Design review of an antibody Fv against the twinfilin ADF-H domain

The starting design was a 232-residue antibody Fv that sat across a helical patch and a neighboring lysine-rich loop on the ADF-H domain of Drosophila melanogaster twinfilin.

Target sequence: EQLAKVFGKAKNGKFRVIKVSIENEQLSCGATAETKKDWERDYDKLIGPLLEKDVPCYILYRLDAKIPLGYSWLLISWTPDTASIRQKMVYASTKATLKTEFGSAYITEELHATTLDECTLEGYR

Starting design: VH: QVQLVQSGAEVKKPGSSVKVSCKASGYTFTFVTIHWVRQAPGQGLEWMGEILTFSGKADYNQRFKGRVTITADESTSTAYMELSSLRSEDTAVYYCARQNPVNWSELEIWGQGTLVTVSS VL: DIVMTQTPLSLSVTPGQPASISCRSSQSKVDSSGNTDLHWYLQKPGQSPQLLIYEVSNRFSGVPDRFSGSGSGTDFTLKISRVEAEDVGVYYCMQDLTDEPTFGQGTKLEIK

This is the structural model for those sequences.
Amino acid sequence: EQLAKVFGKAKNGKFRVIKVSIENEQLSCGATAETKKDWERDYDKLIGPLLEKDVPCYILYRLDAKIPLGYSWLLISWTPDTASIRQKMVYASTKATLKTEFGSAYITEELHATTLDECTLEGYR
Amino acid sequence: QVQLVQSGAEVKKPGSSVKVSCKASGYTFTFVTIHWVRQAPGQGLEWMGEILTFSGKADYNQRFKGRVTITADESTSTAYMELSSLRSEDTAVYYCARQNPVNWSELEIWGQGTLVTVSS
Amino acid sequence: DIVMTQTPLSLSVTPGQPASISCRSSQSKVDSSGNTDLHWYLQKPGQSPQLLIYEVSNRFSGVPDRFSGSGSGTDFTLKISRVEAEDVGVYYCMQDLTDEPTFGQGTKLEIK
Repeated sequence: EQLAKVFGKAKNGKFRVIKVSIENEQLSCGATAETKKDWERDYDKLIGPLLEKDVPCYILYRLDAKIPLGYSWLLISWTPDTASIRQKMVYASTKATLKTEFGSAYITEELHATTLDECTLEGYR
Repeated sequence: QVQLVQSGAEVKKPGSSVKVSCKASGYTFTFVTIHWVRQAPGQGLEWMGEILTFSGKADYNQRFKGRVTITADESTSTAYMELSSLRSEDTAVYYCARQNPVNWSELEIWGQGTLVTVSS
Repeated sequence: DIVMTQTPLSLSVTPGQPASISCRSSQSKVDSSGNTDLHWYLQKPGQSPQLLIYEVSNRFSGVPDRFSGSGSGTDFTLKISRVEAEDVGVYYCMQDLTDEPTFGQGTKLEIK
């Protein structure tokens, strides 16, 4: 599915989370999931299944806090220490492009995580 | 193939404890929710609690919240349910079940069940 | 707690005939996406429960199309268009809209 269409649906729809990967040096949607409960109860159930132990990705996660544009979002940069140096560099350099394409004003929180513990709700806090 | 294999049947005396195991194979254990559901003889299904293996966080049915402990061991891909202060009405088949990661509110894969008999 | 009430509690059906099972919830709720987390399970004799229908009307993988689910609000129905011998067992509805999922009391389907 085209990433721009996914981002449009997310801002106007029911998505809780979007997994974004870099494929062939381009941003690509890897997975989405809808909201079920509040953001705190959805967090641990959704974030873990989307991560790959040695593979970086970005996670856009919708918080329930309202902003003038709609809902606020958390950007998680999952960059495990075991990822290749090339992947680490590509994900570090591409984050600004992702933020621009999603809409930087929607992203009110950011998390950079290198371990799974950092990606849990308790680790986020 | 994805499987949940449970420990064998147990006979216990009132007041004791039982610990039932649920071993996952054919799928990554780290990123699932394991639920526990029991069924007394001739009765319906009763949800006992769940554990999110990613965080290790467990949540319990309030009816059991002082007597049930649910844990998981990632190194062995095994979830556990321990029920303490057993009574005769705890005689039941105890099931573990895995929640679908995409439609995370349904129980798609179930263990074979573990009969726990509480009698004096 | 949401109480799930099934009717009938027992059902005898001639093979090839339709069957209908009702499930009523004590509250009408939808999740934050507007979906109703109402599911149906079958427990065949001597077996563990198996998922049939999720979110009211979606058949789980491998479930025959003679099974269908419908409903909204507090009233939900599972239908079997033509009952077969392998459909014998106890059918449960389940809700997962609160912190504590609850099951209906079950409907036993038998062949007459």

Binder residues carry the prefix H: for the heavy chain or L: for the light chain, and target residues carry none. Numbering is sequential along each chain. All structures and binding effects were computed rather than measured, and may be mistaken.

The heavy chain covered the helical patch, with H:F54 lying among I47, G48, L51, L116 and their neighbors, H:E50 paired with K45, and H:W104 reaching from K36 to L46. The light chain met the stretch from E34 to K37, largely through hydrogen bonds, while L:D99 formed a salt bridge with R41. Each step was made on the running best, and only predicted improvements were carried forward.

Step 1 changed W to L at position H:104 in CDR-H3, where the tryptophan rested against K36, D42, K45 and L46. According to the structural model, the mutation decreased binding. Leucine reached only K45 and L46, and light-chain hydrogen bonds to E34 and T35 were lost, suggesting that its fit disturbed the wider interface.

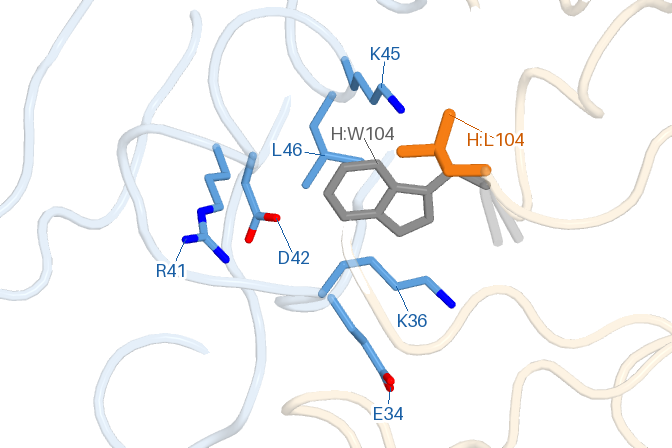
W to L at position H:104, with the old side chain in gray, the new one in orange, and target residues including K36, D42, K45 and L46 in blue. In every panel, a dashed line is a polar contact in that particular model; the text follows the consensus of the predictions, so the two can differ.

Step 2 changed S to Q at position L:33 in CDR-L1. The serine hydrogen-bonded to K14 and T35 and lay against E34. The predicted verdict on this variant was strongly detrimental. The complex could not be placed reliably, so no new contacts could be read. Glutamine may not have suited the close arrangement the loop had in this particular design.

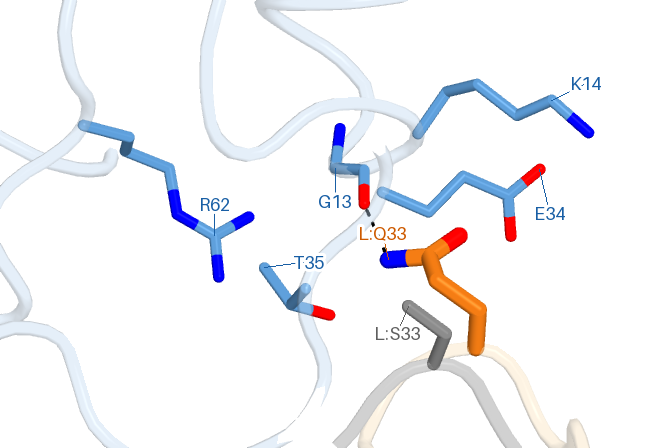
S to Q at position L:33, near K14, E34, T35 and R62.

Step 3 changed N to A at position L:35, whose asparagine hydrogen-bonded to E34. The mutation was predicted to be highly unfavorable for binding. Again no dependable binding geometry emerged. An alanine side chain cannot hydrogen-bond, so the amide may have been helping to locate CDR-L1 on the target.

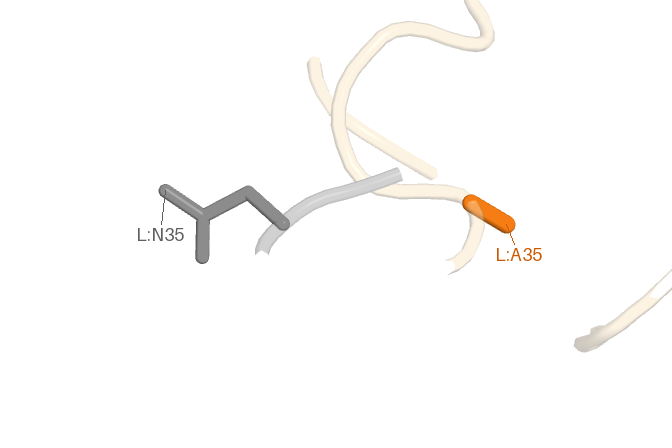
N to A at position L:35, with the old binder laid onto the new pose and no target residue near enough to draw.

Step 4 combined F to Y at position H:31, L to V at position H:52, S to D at position L:33 and T to S at position L:98. Beforehand, H:F31 touched G48, P49 and L116, H:L52 touched D44 and K45, L:S33 bonded to K14 and T35, and the L:T98 backbone bonded to K37. With this variant, binding was expected to increase, and it became the running best.

L:D33 hydrogen-bonded to T35 and formed a salt bridge with R62, while the other mutated positions largely kept their partners. L:N35 gained a bond to the T35 backbone, and L:S32 lost its bonds to T35 and K36. The new charge pair was a plausible contributor, but no single mutation could be credited.

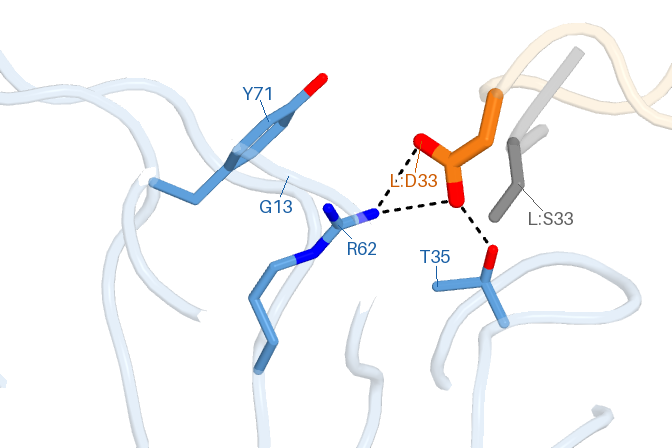
S to D at position L:33, near T35, R62 and Y71, with the old binder laid onto the new pose.

Step 5 changed D to N at position L:31, where the aspartate only grazed T35 and K36. With this mutation in the binder, the complex was predicted to be more stable, and the change was kept. Asparagine hydrogen-bonded to T35 and to the backbone of both residues. The likely reason was that its amide can donate hydrogen bonds to backbone carbonyls, which a charged aspartate cannot.

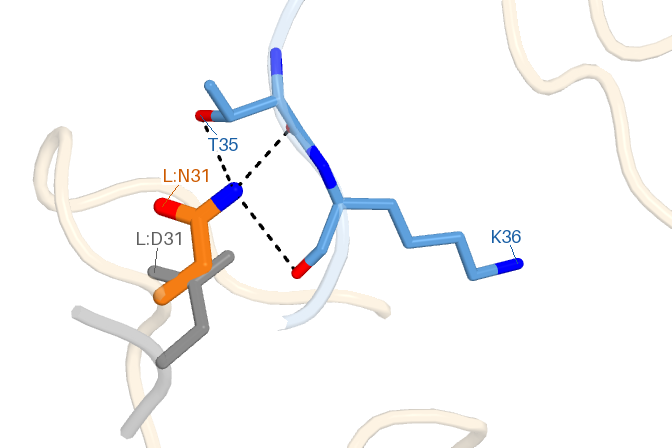
D to N at position L:31, beside T35 and K36.

Step 6 combined Y to M at position H:31, E to W at position H:50, N to Y at position L:31 and E to N at position L:55. H:Y31 had lain against G48, P49 and L116, H:E50 had paired with K45, L:N31 had bonded to T35 and K36, and L:E55 had no consistent partner. The structural model indicated decreased binding, and the set was dropped.

H:M31 touched G48, P49 and L51, H:W50 leaned on K45 without a salt bridge, L:Y31 turned to K37, D38 and R41, and L:N55 remained unengaged. Losing the charge pair and the backbone bonds probably cost more than the new packing returned, though the effects could not be separated.

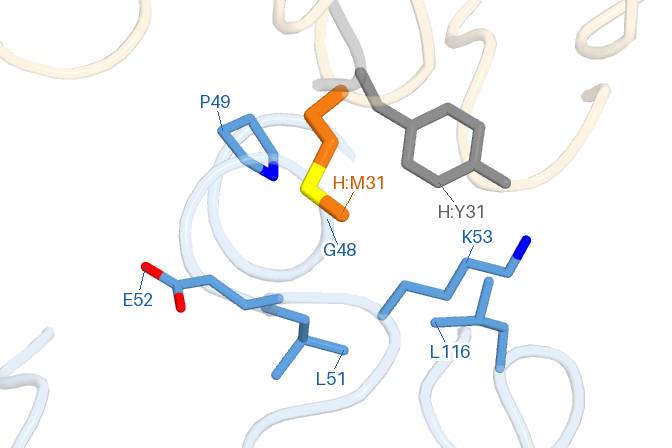
Y to M at position H:31, near G48, P49, L51 and L116.

Step 7 repeated W to L at position H:104, where tryptophan now bonded to the E34 backbone as well as touching K36, D42, K45 and L46. The computed verdict was detrimental. Leucine kept K45 and L46 and bonded to K36 through its backbone, but the pose shifted and H:E106 lost a salt bridge with K36. Accommodating leucine again seemed to cost contacts elsewhere.

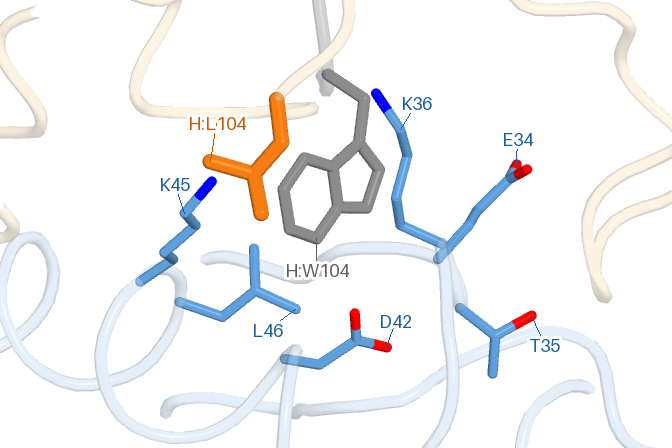
W to L at position H:104, among E34, K36, D42, K45 and L46.

Step 8 changed D to L at position L:37, where the aspartate lay against K36 without its original salt bridge. The mutation was predicted to be slightly favorable and was carried forward. Leucine touched K36 and K37, and L:E55 gained a salt bridge with K36, although H:W104 lost its bond to E34. Leucine may have suited the lysines' hydrocarbon stems while the glutamate balanced the charge.

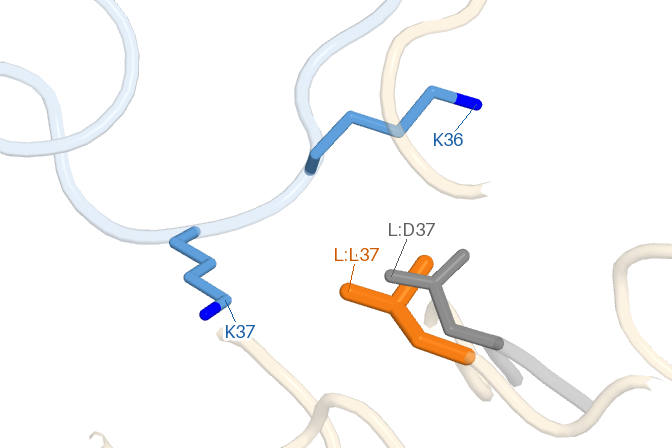
D to L at position L:37, beside K36 and K37.

Step 9 changed D to Y at position L:33, replacing the partner of T35 and R62. Binding of this variant was expected to stay level with the running best. Tyrosine lay against G13, T35 and R62 and hydrogen-bonded to R62 and Y71, perhaps offsetting the loss of the salt bridge and of the L:L37 contacts.

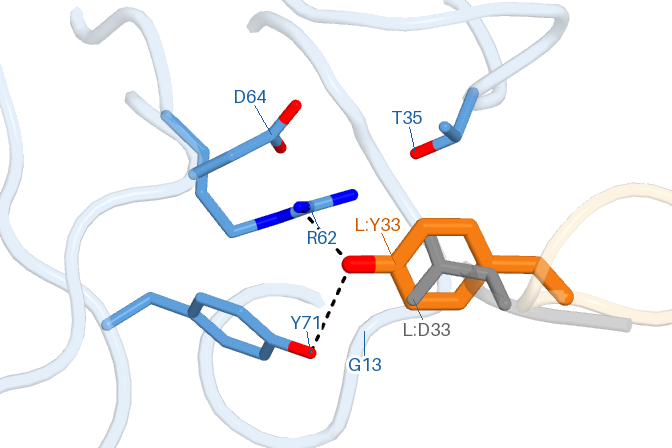
D to Y at position L:33, near G13, T35, R62 and Y71.

Step 10 changed V to I at position H:102, which only brushed T32, A33 and L46. With isoleucine there, the modelled complex was about as stable as before. The new side chain made no lasting contact, so its extra carbon apparently had nothing useful to fill.

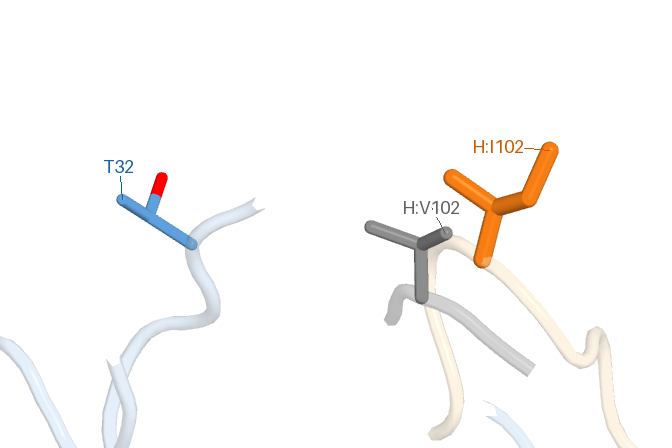
V to I at position H:102, near T32.

Step 11 changed S to N at position H:55, which rested against D44. According to the structural model, binding was essentially unaffected. Asparagine added a hydrogen bond to D44, but light-chain contacts with T35 and K36 were lost, possibly cancelling the gain.

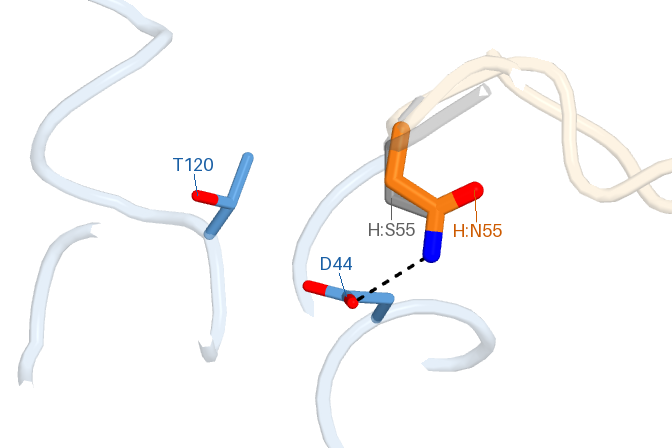
S to N at position H:55, beside D44 and T120.

Step 12 changed D to Q at position L:33, where aspartate still held T35 and R62. The change was predicted to be inconsequential. Glutamine lay along T35, K36 and K37 and hydrogen-bonded to R62 and D64. The contrast with step 2 suggested that the intervening mutations had made this position more tolerant.

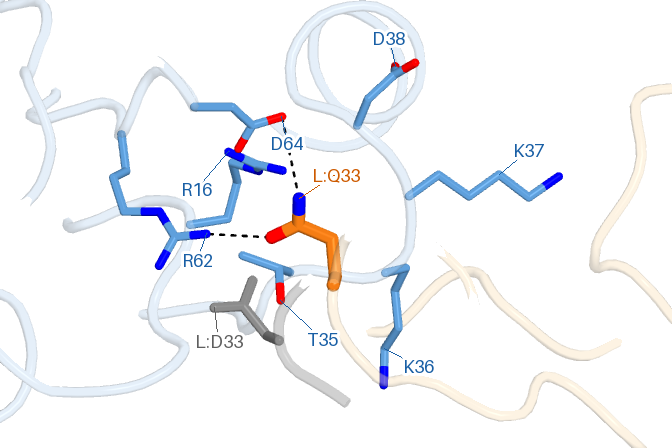
D to Q at position L:33, near T35, K36, K37, R62 and D64.

Step 13 changed S to W at position L:32, which had only marginal contact with R62 and D64. The mutation was computed to be neutral for binding. Tryptophan lay against D64 and Y71 and hydrogen-bonded to both, so the site had room for a large ring, but the contacts did not explain the absence of a gain.

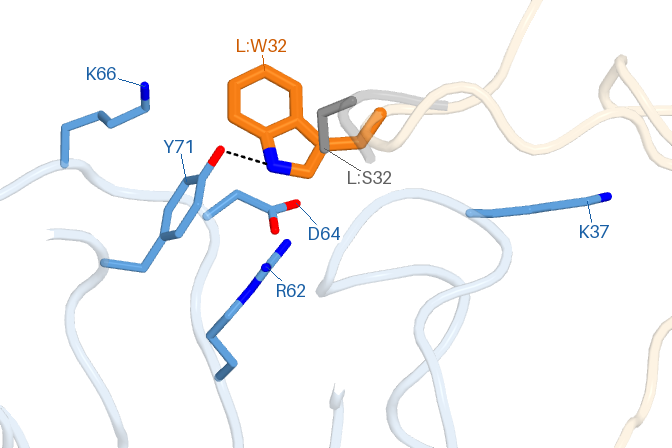
S to W at position L:32, near R62, D64 and Y71.

Step 14 changed S to Y at position L:98 in CDR-L3, where serine just reached K37. With tyrosine in place, expected binding remained level with the running best. The ring only skimmed R41. L:D99 lost its salt bridge with R41 while H:K57 gained one with E122, which may have been an even trade.

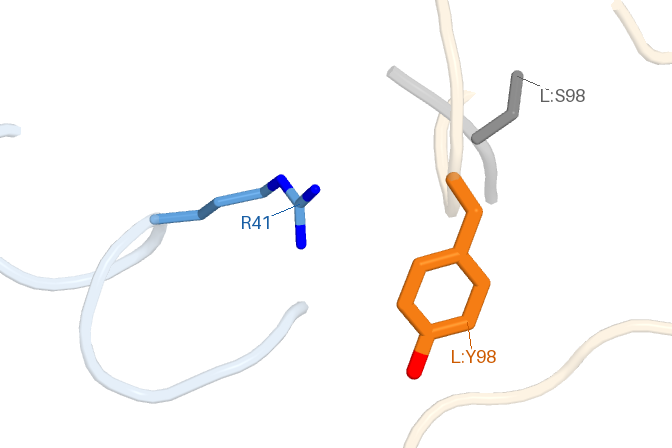
S to Y at position L:98, beside R41.

Step 15 changed T to F at position H:33 in CDR-H1, where threonine lightly touched K45. The resulting complex was predicted to be far less stable. Phenylalanine pressed against K45, and L:L37 lost contact with K36. These changes did not account for so large a drop, although crowding around K45 was one possibility.

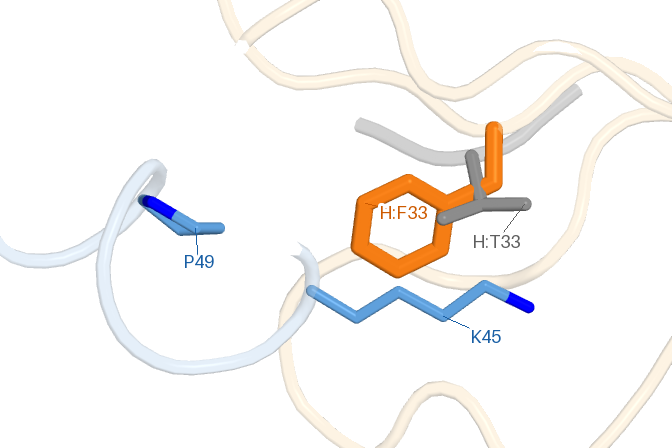
T to F at position H:33, near K45 and P49.

Step 16 changed F to K at position H:54 in CDR-H2, whose ring sat among D44, I47, G48, L51, L116, C119 and T120. In the structural model, binding decreased sharply. Lysine retained only L116 and formed a salt bridge with D117, while H:V52 and H:S55 came away from D44. The charge pair probably could not replace an aromatic ring seated in a largely nonpolar patch.

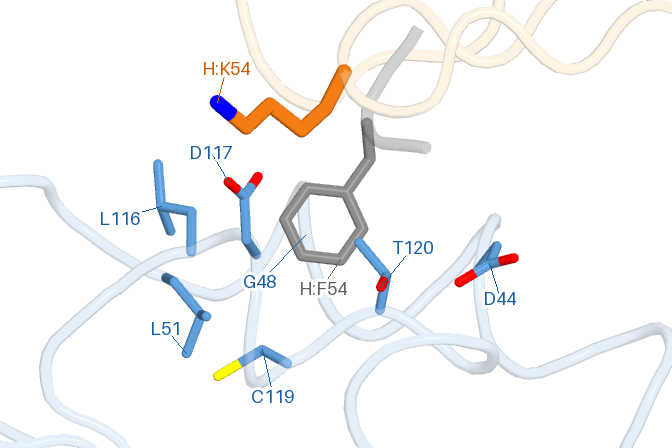
F to K at position H:54, among D44, G48, L51, L116, D117 and T120.

Step 17 changed S to N at position L:32, at the fringe of R62 and D64. The predicted verdict was inconsequential. Asparagine hydrogen-bonded to D64, and H:D59 replaced L:D99 as the partner of R41. As with tryptophan, a bond to D64 appeared to add little.

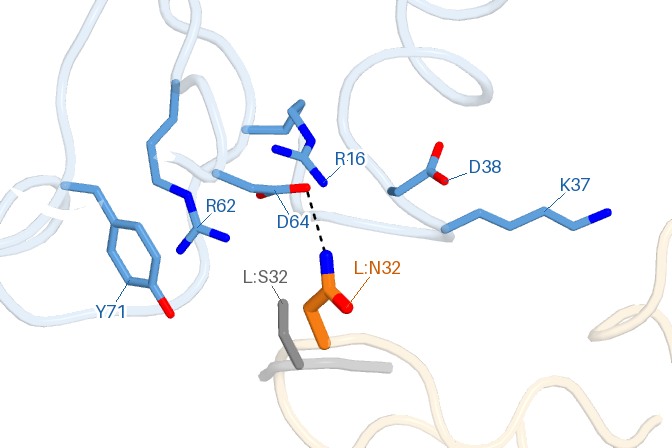
S to N at position L:32, near R62, D64 and Y71.

Step 18 changed W to I at position H:104, where tryptophan by now only grazed K36. The mutation was predicted to be favorable for binding and joined the running best. Isoleucine fitted against K36, D42, K45 and L46, and H:Q99 gained packing with K45. Since its isomer leucine had fared worse in earlier backgrounds, branching close to the backbone or the changed surroundings may have mattered more than size.

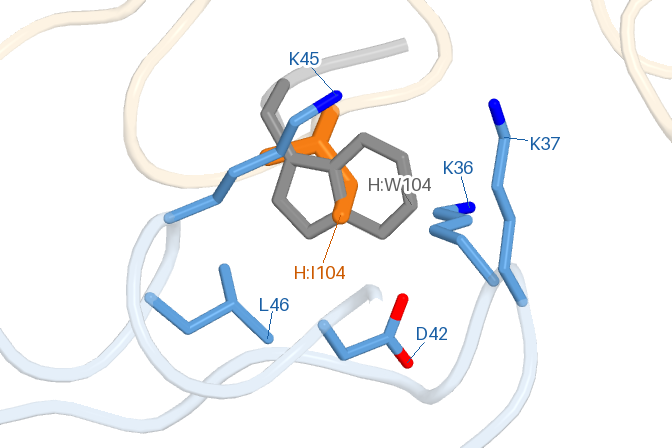
W to I at position H:104, among K36, D42, K45 and L46.

Step 19 changed I to H at position H:104, replacing the side chain that touched K36, D42, K45 and L46. With histidine, the complex was predicted to be about as stable as before, so isoleucine stayed. Histidine made no persistent contact, while H:P101 and H:V102 settled onto L46. The loop may have compensated, but contacts at this position alone did not explain how its variants ranked.

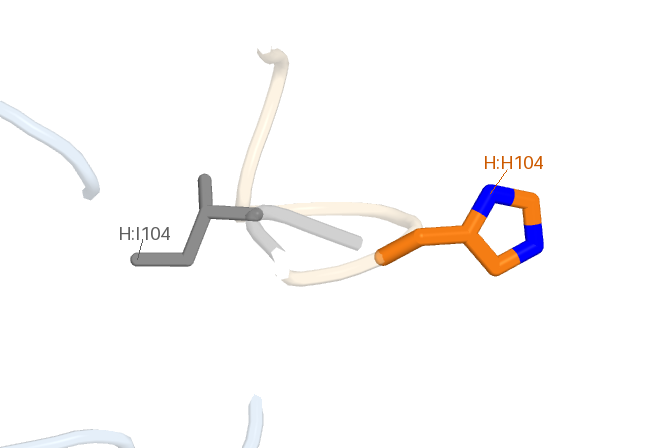
I to H at position H:104, with the old binder laid onto the new pose and no target residue near enough to draw.

The overall best was the design from step 18, carrying H:Y31, H:V52, H:I104, L:N31, L:D33, L:L37 and L:S98. It was predicted to bind far better than the start, and its interface was modelled with confidence.

Final design: VH: QVQLVQSGAEVKKPGSSVKVSCKASGYTFTYVTIHWVRQAPGQGLEWMGEIVTFSGKADYNQRFKGRVTITADESTSTAYMELSSLRSEDTAVYYCARQNPVNISELEIWGQGTLVTVSS VL: DIVMTQTPLSLSVTPGQPASISCRSSQSKVNSDGNTLLHWYLQKPGQSPQLLIYEVSNRFSGVPDRFSGSGSGTDFTLKISRVEAEDVGVYYCMQDLSDEPTFGQGTKLEIK

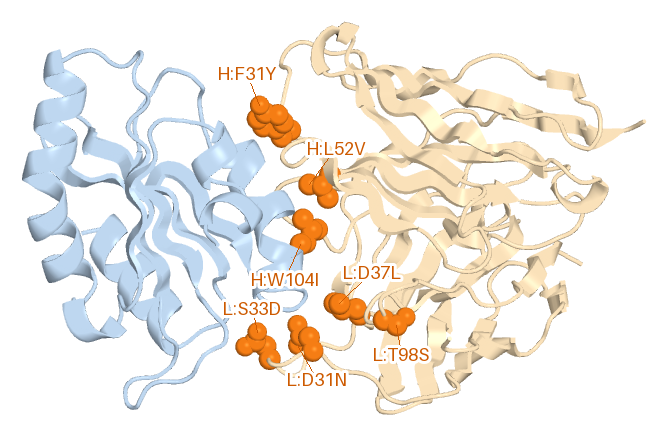
The whole final complex, with the target in pale blue, the binder in pale orange and the side chains that differ from the start as orange spheres.

On the helical patch, the predictions favored phenylalanine at H:54 against G48, L51 and L116, and the small threonine at H:33 near K45. The best design also kept an acid at H:50 for K45, though that position was never varied alone. At H:104, isoleucine was preferred to tryptophan, and histidine did about as well as isoleucine.

Along the T35 to K37 loop, the predictions favored hydrogen-bonding amides at L:31 and L:35 and, slightly, leucine at L:37. Acids at L:55, L:96 and L:99 met K36, K37 and R41 in the final model. In the later background L:33 accepted aspartate, tyrosine or glutamine, each reaching R62, while the substitutions tried singly at L:32, L:98, H:55 and H:102 made little difference. The predictions argued against lysine at H:54, a bulky ring at H:33, leucine at H:104, alanine at L:35, and glutamine at L:33 in the starting background.